The target is the small subunit of bacterial 3-isopropylmalate dehydratase.

Target sequence: MDTPTHTGPDTGPHTRPERKAPGRIWRFGDNVDTDAMAPATQMKGGIEQIARHCLAGLRPEFPATVRPGDLVVGGRHFGVGSSREQAPQALRHLGVAAVIAPSFAGLFYRNALNLGLPALVCADTDKLIDGEHATLDLENAAVVLPDGSRVPCEPIPAFLLDMLRAGGLIQHLKRRLAQQRA

Starting minibinder: MKIELSDEEIEEIFEEVEKLESGDPLSIINKVYEKLEEKFGVFSDNPTSDSEKEFYKLWRLLEKIMLKYLEKKE

Structure prediction before any mutation:
Amino acid sequence: MDTPTHTGPDTGPHTRPERKAPGRIWRFGDNVDTDAMAPATQMKGGIEQIARHCLAGLRPEFPATVRPGDLVVGGRHFGVGSSREQAPQALRHLGVAAVIAPSFAGLFYRNALNLGLPALVCADTDKLIDGEHATLDLENAAVVLPDGSRVPCEPIPAFLLDMLRAGGLIQHLKRRLAQQRA
Amino acid sequence: MKIELSDEEIEEIFEEVEKLESGDPLSIINKVYEKLEEKFGVFSDNPTSDSEKEFYKLWRLLEKIMLKYLEKKE
């Protein structure tokens, strides 16, 4: 398996949202907060420094071994805390393909989607086994397990899918403005 | 709930956005969301059938406001 990493700074608008290769599932518990993802003690070092400590307080090996395309699976209220946009930025910087959880804090959910990081609501996260590899099917809002079975997530409205494919809200709007002028 | 803003309310939001020291896109988006939340209340933690409709209406209003903002800056 070729494993070239895309852990460079920002892979935002140049990264296509069509990653179909399997990614490792990284499970976390309920109430993963924004400080766990973007520790306040690291904020002065910028997003690269923040990302090196993302979730390390919960799983020390995560920032060091996560690879582009991996999936973060959380519990209830994923992203509680402040509106710290560096939390979803850190996950995106690490190349996390999506966060999947039974529920999200509204501010985290909004910030993730606006930055082009998919956040999928899934009632059946108990079927997503830590350490296993799975494929994200964003268009049909499902996680495809190694045995081919599908774990459904709540559907994503077409306008949000368009935004995610563009790499976030600003890129989406810039594309729309260019189309209106054409 | 009727989720709409008058042109005057939108201009007030733009005035608040222009006061931001950062032109960072997410800072602008979050300021707009702050004003929307003042008007219409806070979002739920995640969409449900009824709250899903209101959540996406606010998102579409944000999209409209941000599009107008970007057009004005050009």

All structures and binding outcomes here come from computation, and none has been measured in an experiment.

The first mutant changes the binder's proline 47 to glutamate and glutamate 74 to arginine, and the prediction is essentially unchanged. Pro47 rests against the target's Tyr109, whereas the glutamate only grazes His77, Ser103 and Phe104. Arg74 still touches the target's Arg181, but a salt bridge becomes a meeting of like charges. Neither apparent loss registers overall, and the starting design remains the baseline.

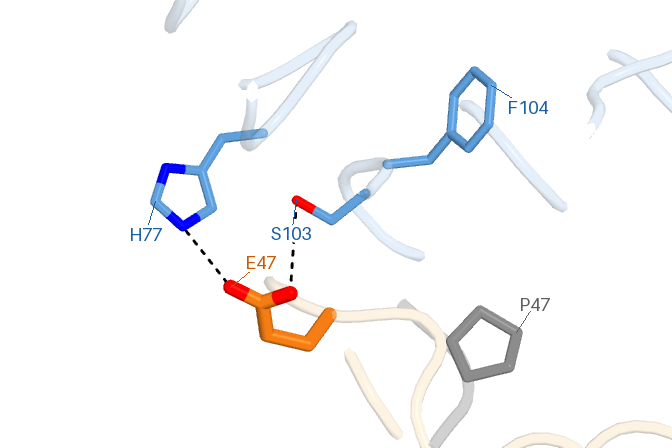
Proline 47 to glutamate near the target's His77, Ser103 and Phe104, with the old binder laid onto the new pose, the old side chain gray, the new one orange and target residues blue. In every panel, a dashed line is a polar contact in that particular model; the description keeps to bonds found in a majority of the models.

Changing lysine 39 to phenylalanine, tyrosine 56 to leucine, tryptophan 59 to methionine and arginine 60 to lysine has a negative predicted effect. No reliable pose emerges, so only the old contacts can guide us. Lys39 has no steady partner, but the other three, on helix 3, all meet the target's Phe159. Tyr56 also covers Pro157 and Leu160, and Trp59 spans Arg110, Leu113, Asn114, Leu160 and Met163. Removing both aromatics may leave this largely hydrophobic patch underfilled.

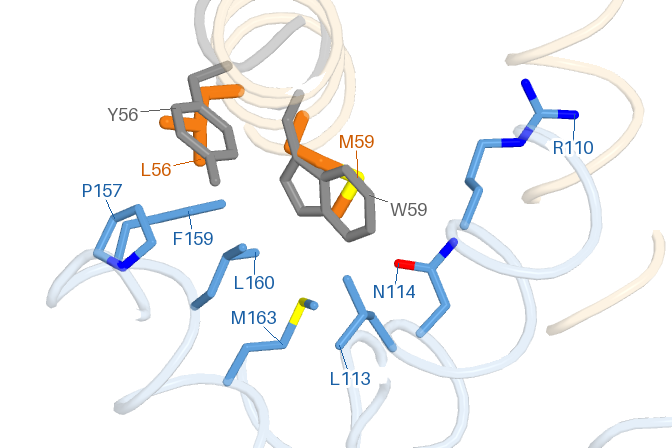
Tryptophan 59 to methionine and tyrosine 56 to leucine, with target residues including Leu113, Pro157, Phe159 and Leu160.

Tryptophan 59 to valine with methionine 66 to phenylalanine comes out far behind in the prediction, again without a trustworthy pose. Valine is probably too short for the surface Trp59 covers, and a rigid ring may fit poorly where Met66 meets the target's Leu173. Either could be responsible.

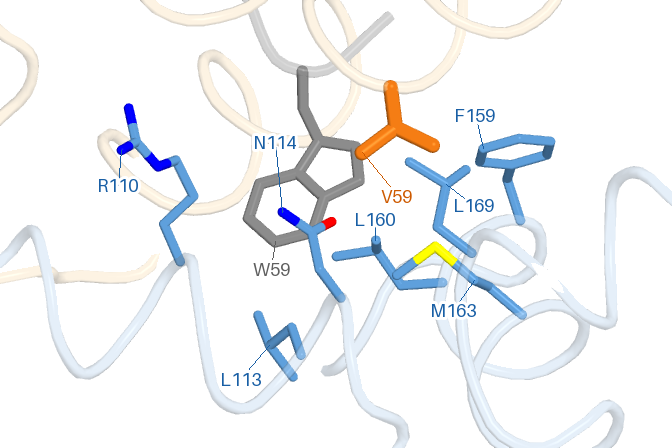
Tryptophan 59 to valine, with target residues including Arg110, Leu113, Phe159 and Met163.

A mutant carrying phenylalanine 55 to tyrosine and leucine 67 to asparagine is inferior by the score, and its placement is uncertain. In the baseline, Phe55 lies against the target's Tyr109 and Leu67 against Leu177. Both substitutions add polarity to a hydrophobic contact, which plausibly explains the setback.

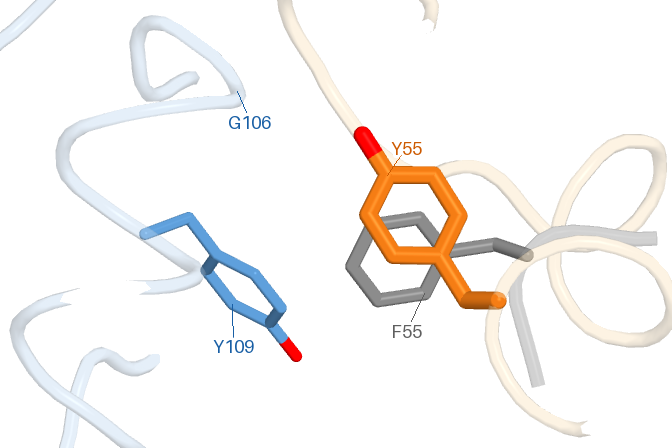
Phenylalanine 55 to tyrosine beside the target's Gly106 and Tyr109.

For asparagine 46 to glutamate alone, the predicted effect is positive. The contacts do not explain why. This loop asparagine touches the target's Ser103 and Val121, while the glutamate finds no steady partner in this model, and the binder's Met66 also loses Leu173. Glu46 joins the baseline.

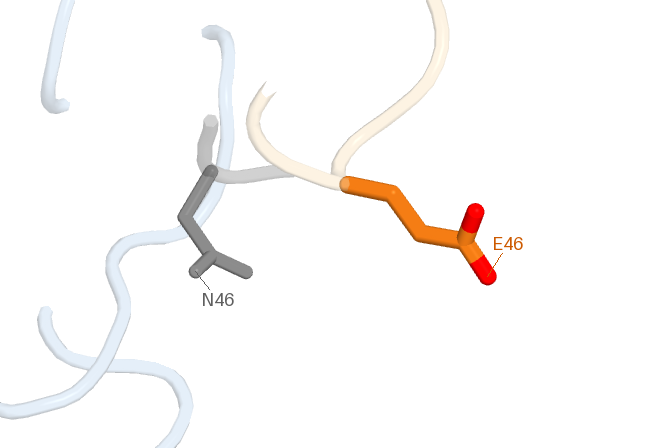
Asparagine 46 to glutamate, with the old binder laid onto the new pose and no target residue near enough to draw.

Leucine 26 to phenylalanine, tryptophan 59 to methionine and glutamate 63 to glutamine together come out ahead in the prediction. Phe26, on helix 2, keeps the contact with the target's Leu115. Met59 gives up a hydrogen bond to Asn114 but reaches Arg110, Leu113, Phe159 and Leu160. Gln63 trades a hydrogen bond to His172 and a salt bridge with Arg176 for packing against Phe159 and Leu169. Nearby, the binder's Phe55 gains Arg110, and its Tyr56 packs and hydrogen-bonds with Tyr109.

The gain may reflect a closer fit along helix 3, and it suggests that methionine 59 was not by itself the trouble earlier. All three substitutions carry forward.

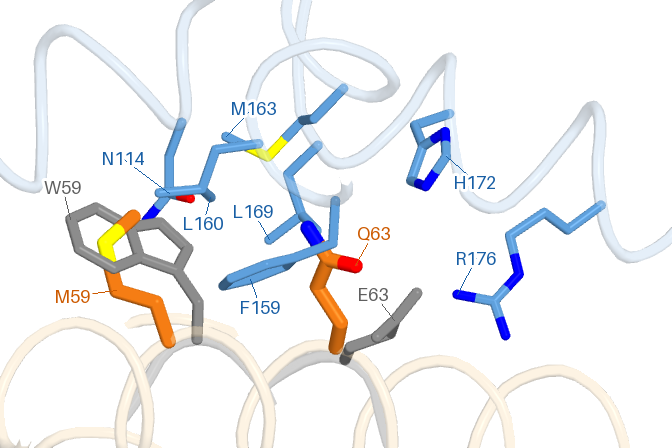
Tryptophan 59 to methionine and glutamate 63 to glutamine, with target residues including Asn114, Phe159, Leu169, His172 and Arg176.

The next mutant takes tyrosine 56 to glutamine, arginine 60 to lysine, leucine 62 to phenylalanine and glutamine 63 to arginine. It is far inferior by the score and yields no dependable pose. Glutamine removes the ring lying across the target's Tyr109, Pro157, Phe159 and Leu160. Phe62 could crowd Leu169, and Arg63 could bring positive charge near Arg176, though these remain guesses.

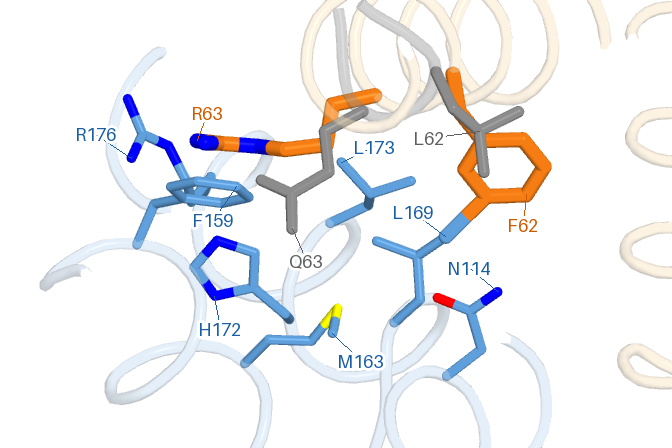
Glutamine 63 to arginine and leucine 62 to phenylalanine, with target residues including Phe159, Leu169 and Arg176.

With glutamate 37 to glutamine and leucine 67 to tryptophan, the predicted effect is strongly negative. Neutralizing position 37 removes its salt bridge with the target's Arg110. Trp67 keeps Arg176 and Leu177 and reaches Gln180, but loses Leu173. Elsewhere, the binder's Tyr33 loses a hydrogen bond to Asn114, and Glu46 loses the hold on Ser103 that it has in the current baseline. Such scattered losses suggest the binder has shifted, perhaps to accommodate the bulky indole.

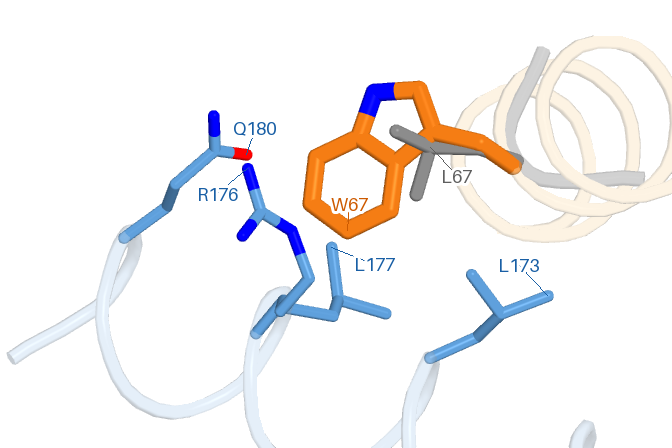
Leucine 67 to tryptophan beside the target's Leu173, Arg176, Leu177 and Gln180.

Proline 47 to valine plus leucine 67 to phenylalanine is superior by the score. Unlike proline, valine has a backbone NH to offer, and Val47 makes a backbone hydrogen bond with the target's Phe104 while staying against Tyr109. Phe67 reaches Gln180, as tryptophan did, yet retains Leu173 along with Arg176 and Leu177. The binder's Glu52 also meets Glu154, and Tyr56 hydrogen-bonds to the backbone of Pro155. Either substitution could supply the gain, and both enter the baseline.

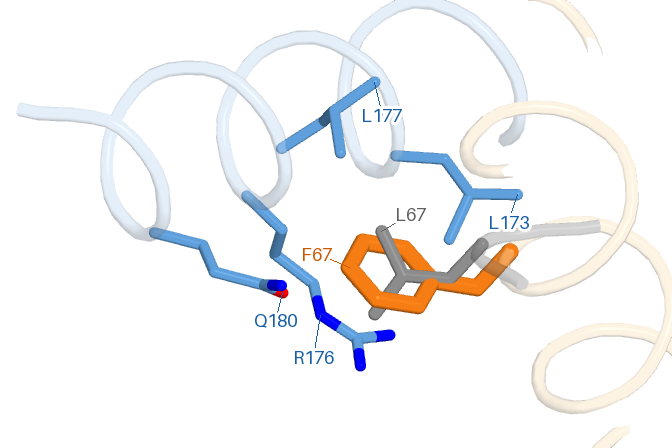
Leucine 67 to phenylalanine beside the target's Leu173, Arg176, Leu177 and Gln180.

A mutant combining tyrosine 33 to phenylalanine, phenylalanine 55 to methionine, tyrosine 56 to phenylalanine and glutamate 74 to glutamine comes out ahead in the prediction. Phe33 stays on the target's Arg110 without the hydrogen bond to Asn114. Flexible Met55 touches Tyr109 as well as Gly106. Phe56 drops its hydrogen bonds and the Phe159 contact but keeps Tyr109, Pro157 and Leu160, while Gln74 replaces the salt bridge to Arg181 with a hydrogen bond.

Burying a hydroxyl means stripping away its water, so the tyrosines' hydrogen bonds may have been worth little. The whole set is kept.

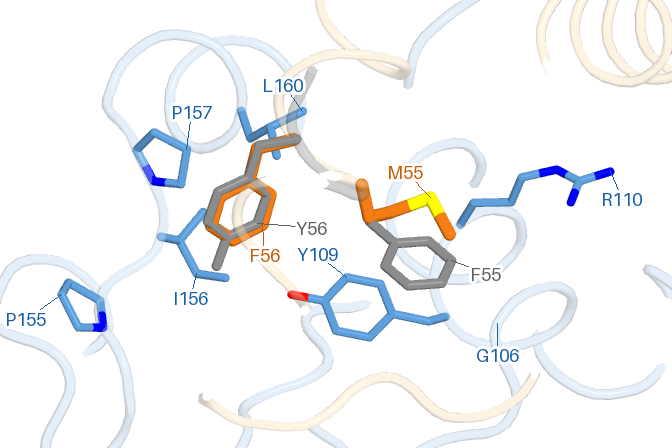
Tyrosine 56 to phenylalanine and phenylalanine 55 to methionine, with target residues including Gly106, Tyr109, Pro157 and Leu160.

Glutamate 34 to aspartate leaves the prediction level. The shorter acid forms a salt bridge with the target's Arg110 where the glutamate had no steady contact. Water may compete too well for this pairing to matter, and the baseline stays.

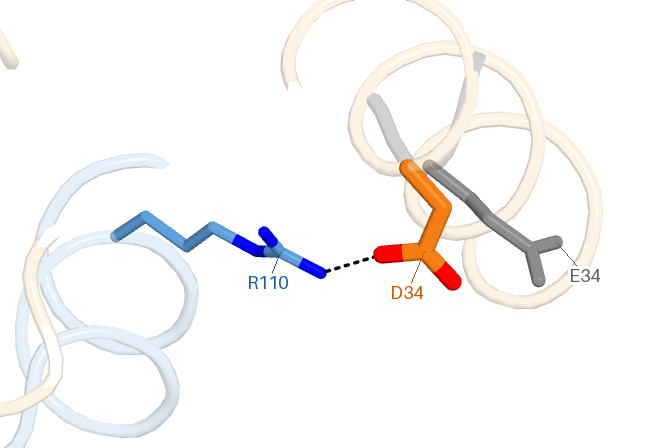
Glutamate 34 to aspartate near the target's Arg110.

The predicted effect of aspartate 45 to asparagine with glutamate 52 to leucine is neutral, so neither is kept. Position 45 hydrogen-bonds to the target's Gly106 through its backbone, which either side chain allows. Leu52 removes a like-charge pairing with Glu154 and adds packing on Tyr109 and Val121. That looks favorable, and the contacts do not reveal why no gain follows.

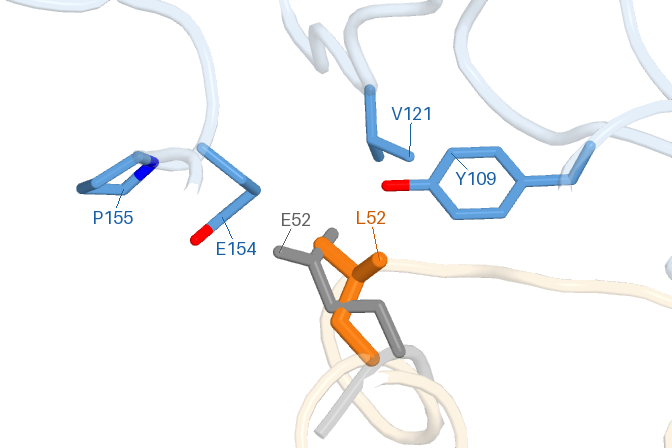
Glutamate 52 to leucine among the target's Tyr109, Val121, Glu154 and Pro155.

Proline 25 to leucine ties with the baseline by the score and is not adopted. Both residues lean on the target's Ile170 from helix 2, and the larger side chain finds no new partner.

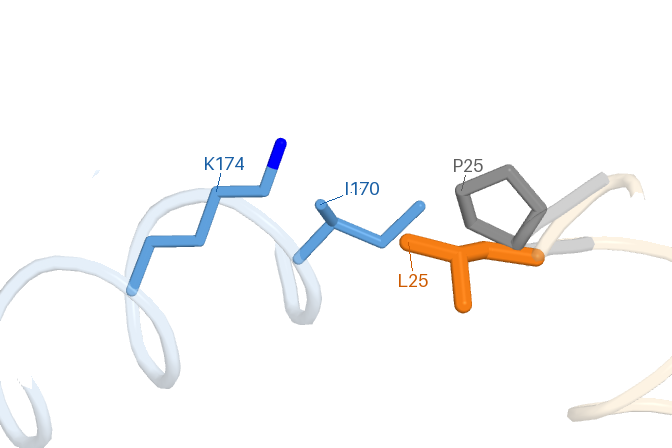
Proline 25 to leucine near the target's Ile170 and Lys174.

Aspartate 50 to glutamate, glutamate 52 to leucine and arginine 60 to lysine also come out about even in the prediction. Neither acid at 50 has a steady partner, Leu52 again reaches the target's Tyr109 and Val121, and Lys60 lies on Phe159 as arginine does. The binder's Ser44 gains a backbone hydrogen bond to Gly106, Met59 gains Tyr109 and Gln74 gains Leu177, yet the baseline stands. Lysine 60 now seems an unlikely cause of the earlier setbacks that included it.

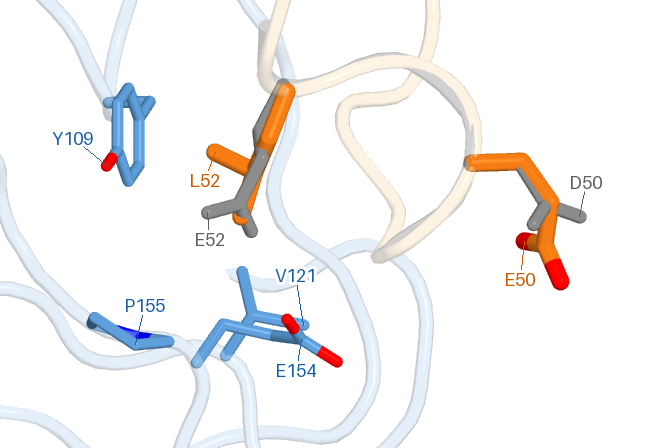
Glutamate 52 to leucine and aspartate 50 to glutamate, with the target's Tyr109, Val121, Glu154 and Pro155.

Glutamate 37 to aspartate, glutamate 46 to glutamine, glutamate 52 to proline and leucine 62 to isoleucine fall far behind in the prediction. Position 37 now has no steady contact with either acid. Glu46 packs and hydrogen-bonds with the target's His77 and Ser103, whereas Gln46 keeps only packing on the former and a hydrogen bond to the latter. Pro52 hardly reaches Glu154, and Ile62 nearly loses Leu169, although Gln74 gains packing on Leu177 and Arg181. Proline and beta-branched isoleucine may also unsettle helix 3, but no single cause can be isolated.

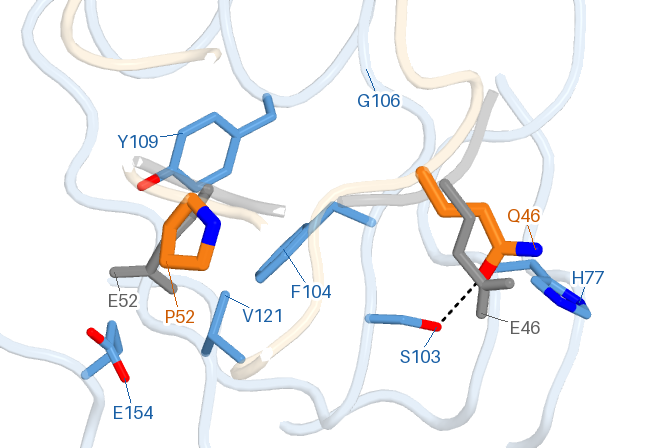
Glutamate 46 to glutamine and glutamate 52 to proline, with target residues including His77, Ser103 and Glu154.

The best design overall is the baseline that acquired Phe33, Met55, Phe56 and Gln74, on top of Phe26, Glu46, Val47, Met59, Gln63 and Phe67. It is far superior to the start by the score, and its interface is predicted with confidence.

Final sequence: MKIELSDEEIEEIFEEVEKLESGDPFSIINKVFEKLEEKFGVFSDEVTSDSEKEMFKLMRLLQKIMFKYLEKKQ

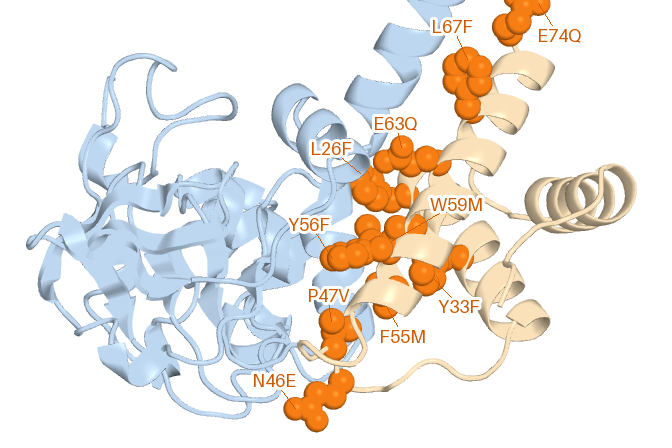
The final complex, with the target pale blue, the binder pale orange and side chains that differ from the start as orange spheres.

The predictions favor a binder whose helix 3 presents a well-fitted, mostly hydrophobic face. That means methionine at 55 and an aromatic ring at 56 against the target's Tyr109, and a long nonpolar chain at 59 over Arg110, Leu113 and Leu160. Further along, they favor Leu62 and neutral Gln63 at the target's Leu169, with Met66, Phe67 and Leu70 around Leu173. Helix 2 supports this with Pro25, Phe26, Ile29 and Phe33 against the target's Ile170, Leu115, Leu169 and Arg110. In the binder's loop, the preferred arrangement has glutamate at 46 beside His77 and Ser103, and backbone hydrogen bonds from positions 45 and 47 to Gly106 and Phe104.

An added salt bridge from position 34 or extra packing from 52 brings no predicted gain. The substitutions to be wary of, though each was tried only in combination, are loss of the ring at 56, valine at 59, asparagine or tryptophan at 67, phenylalanine or isoleucine at 62, arginine at 63 and proline at 52.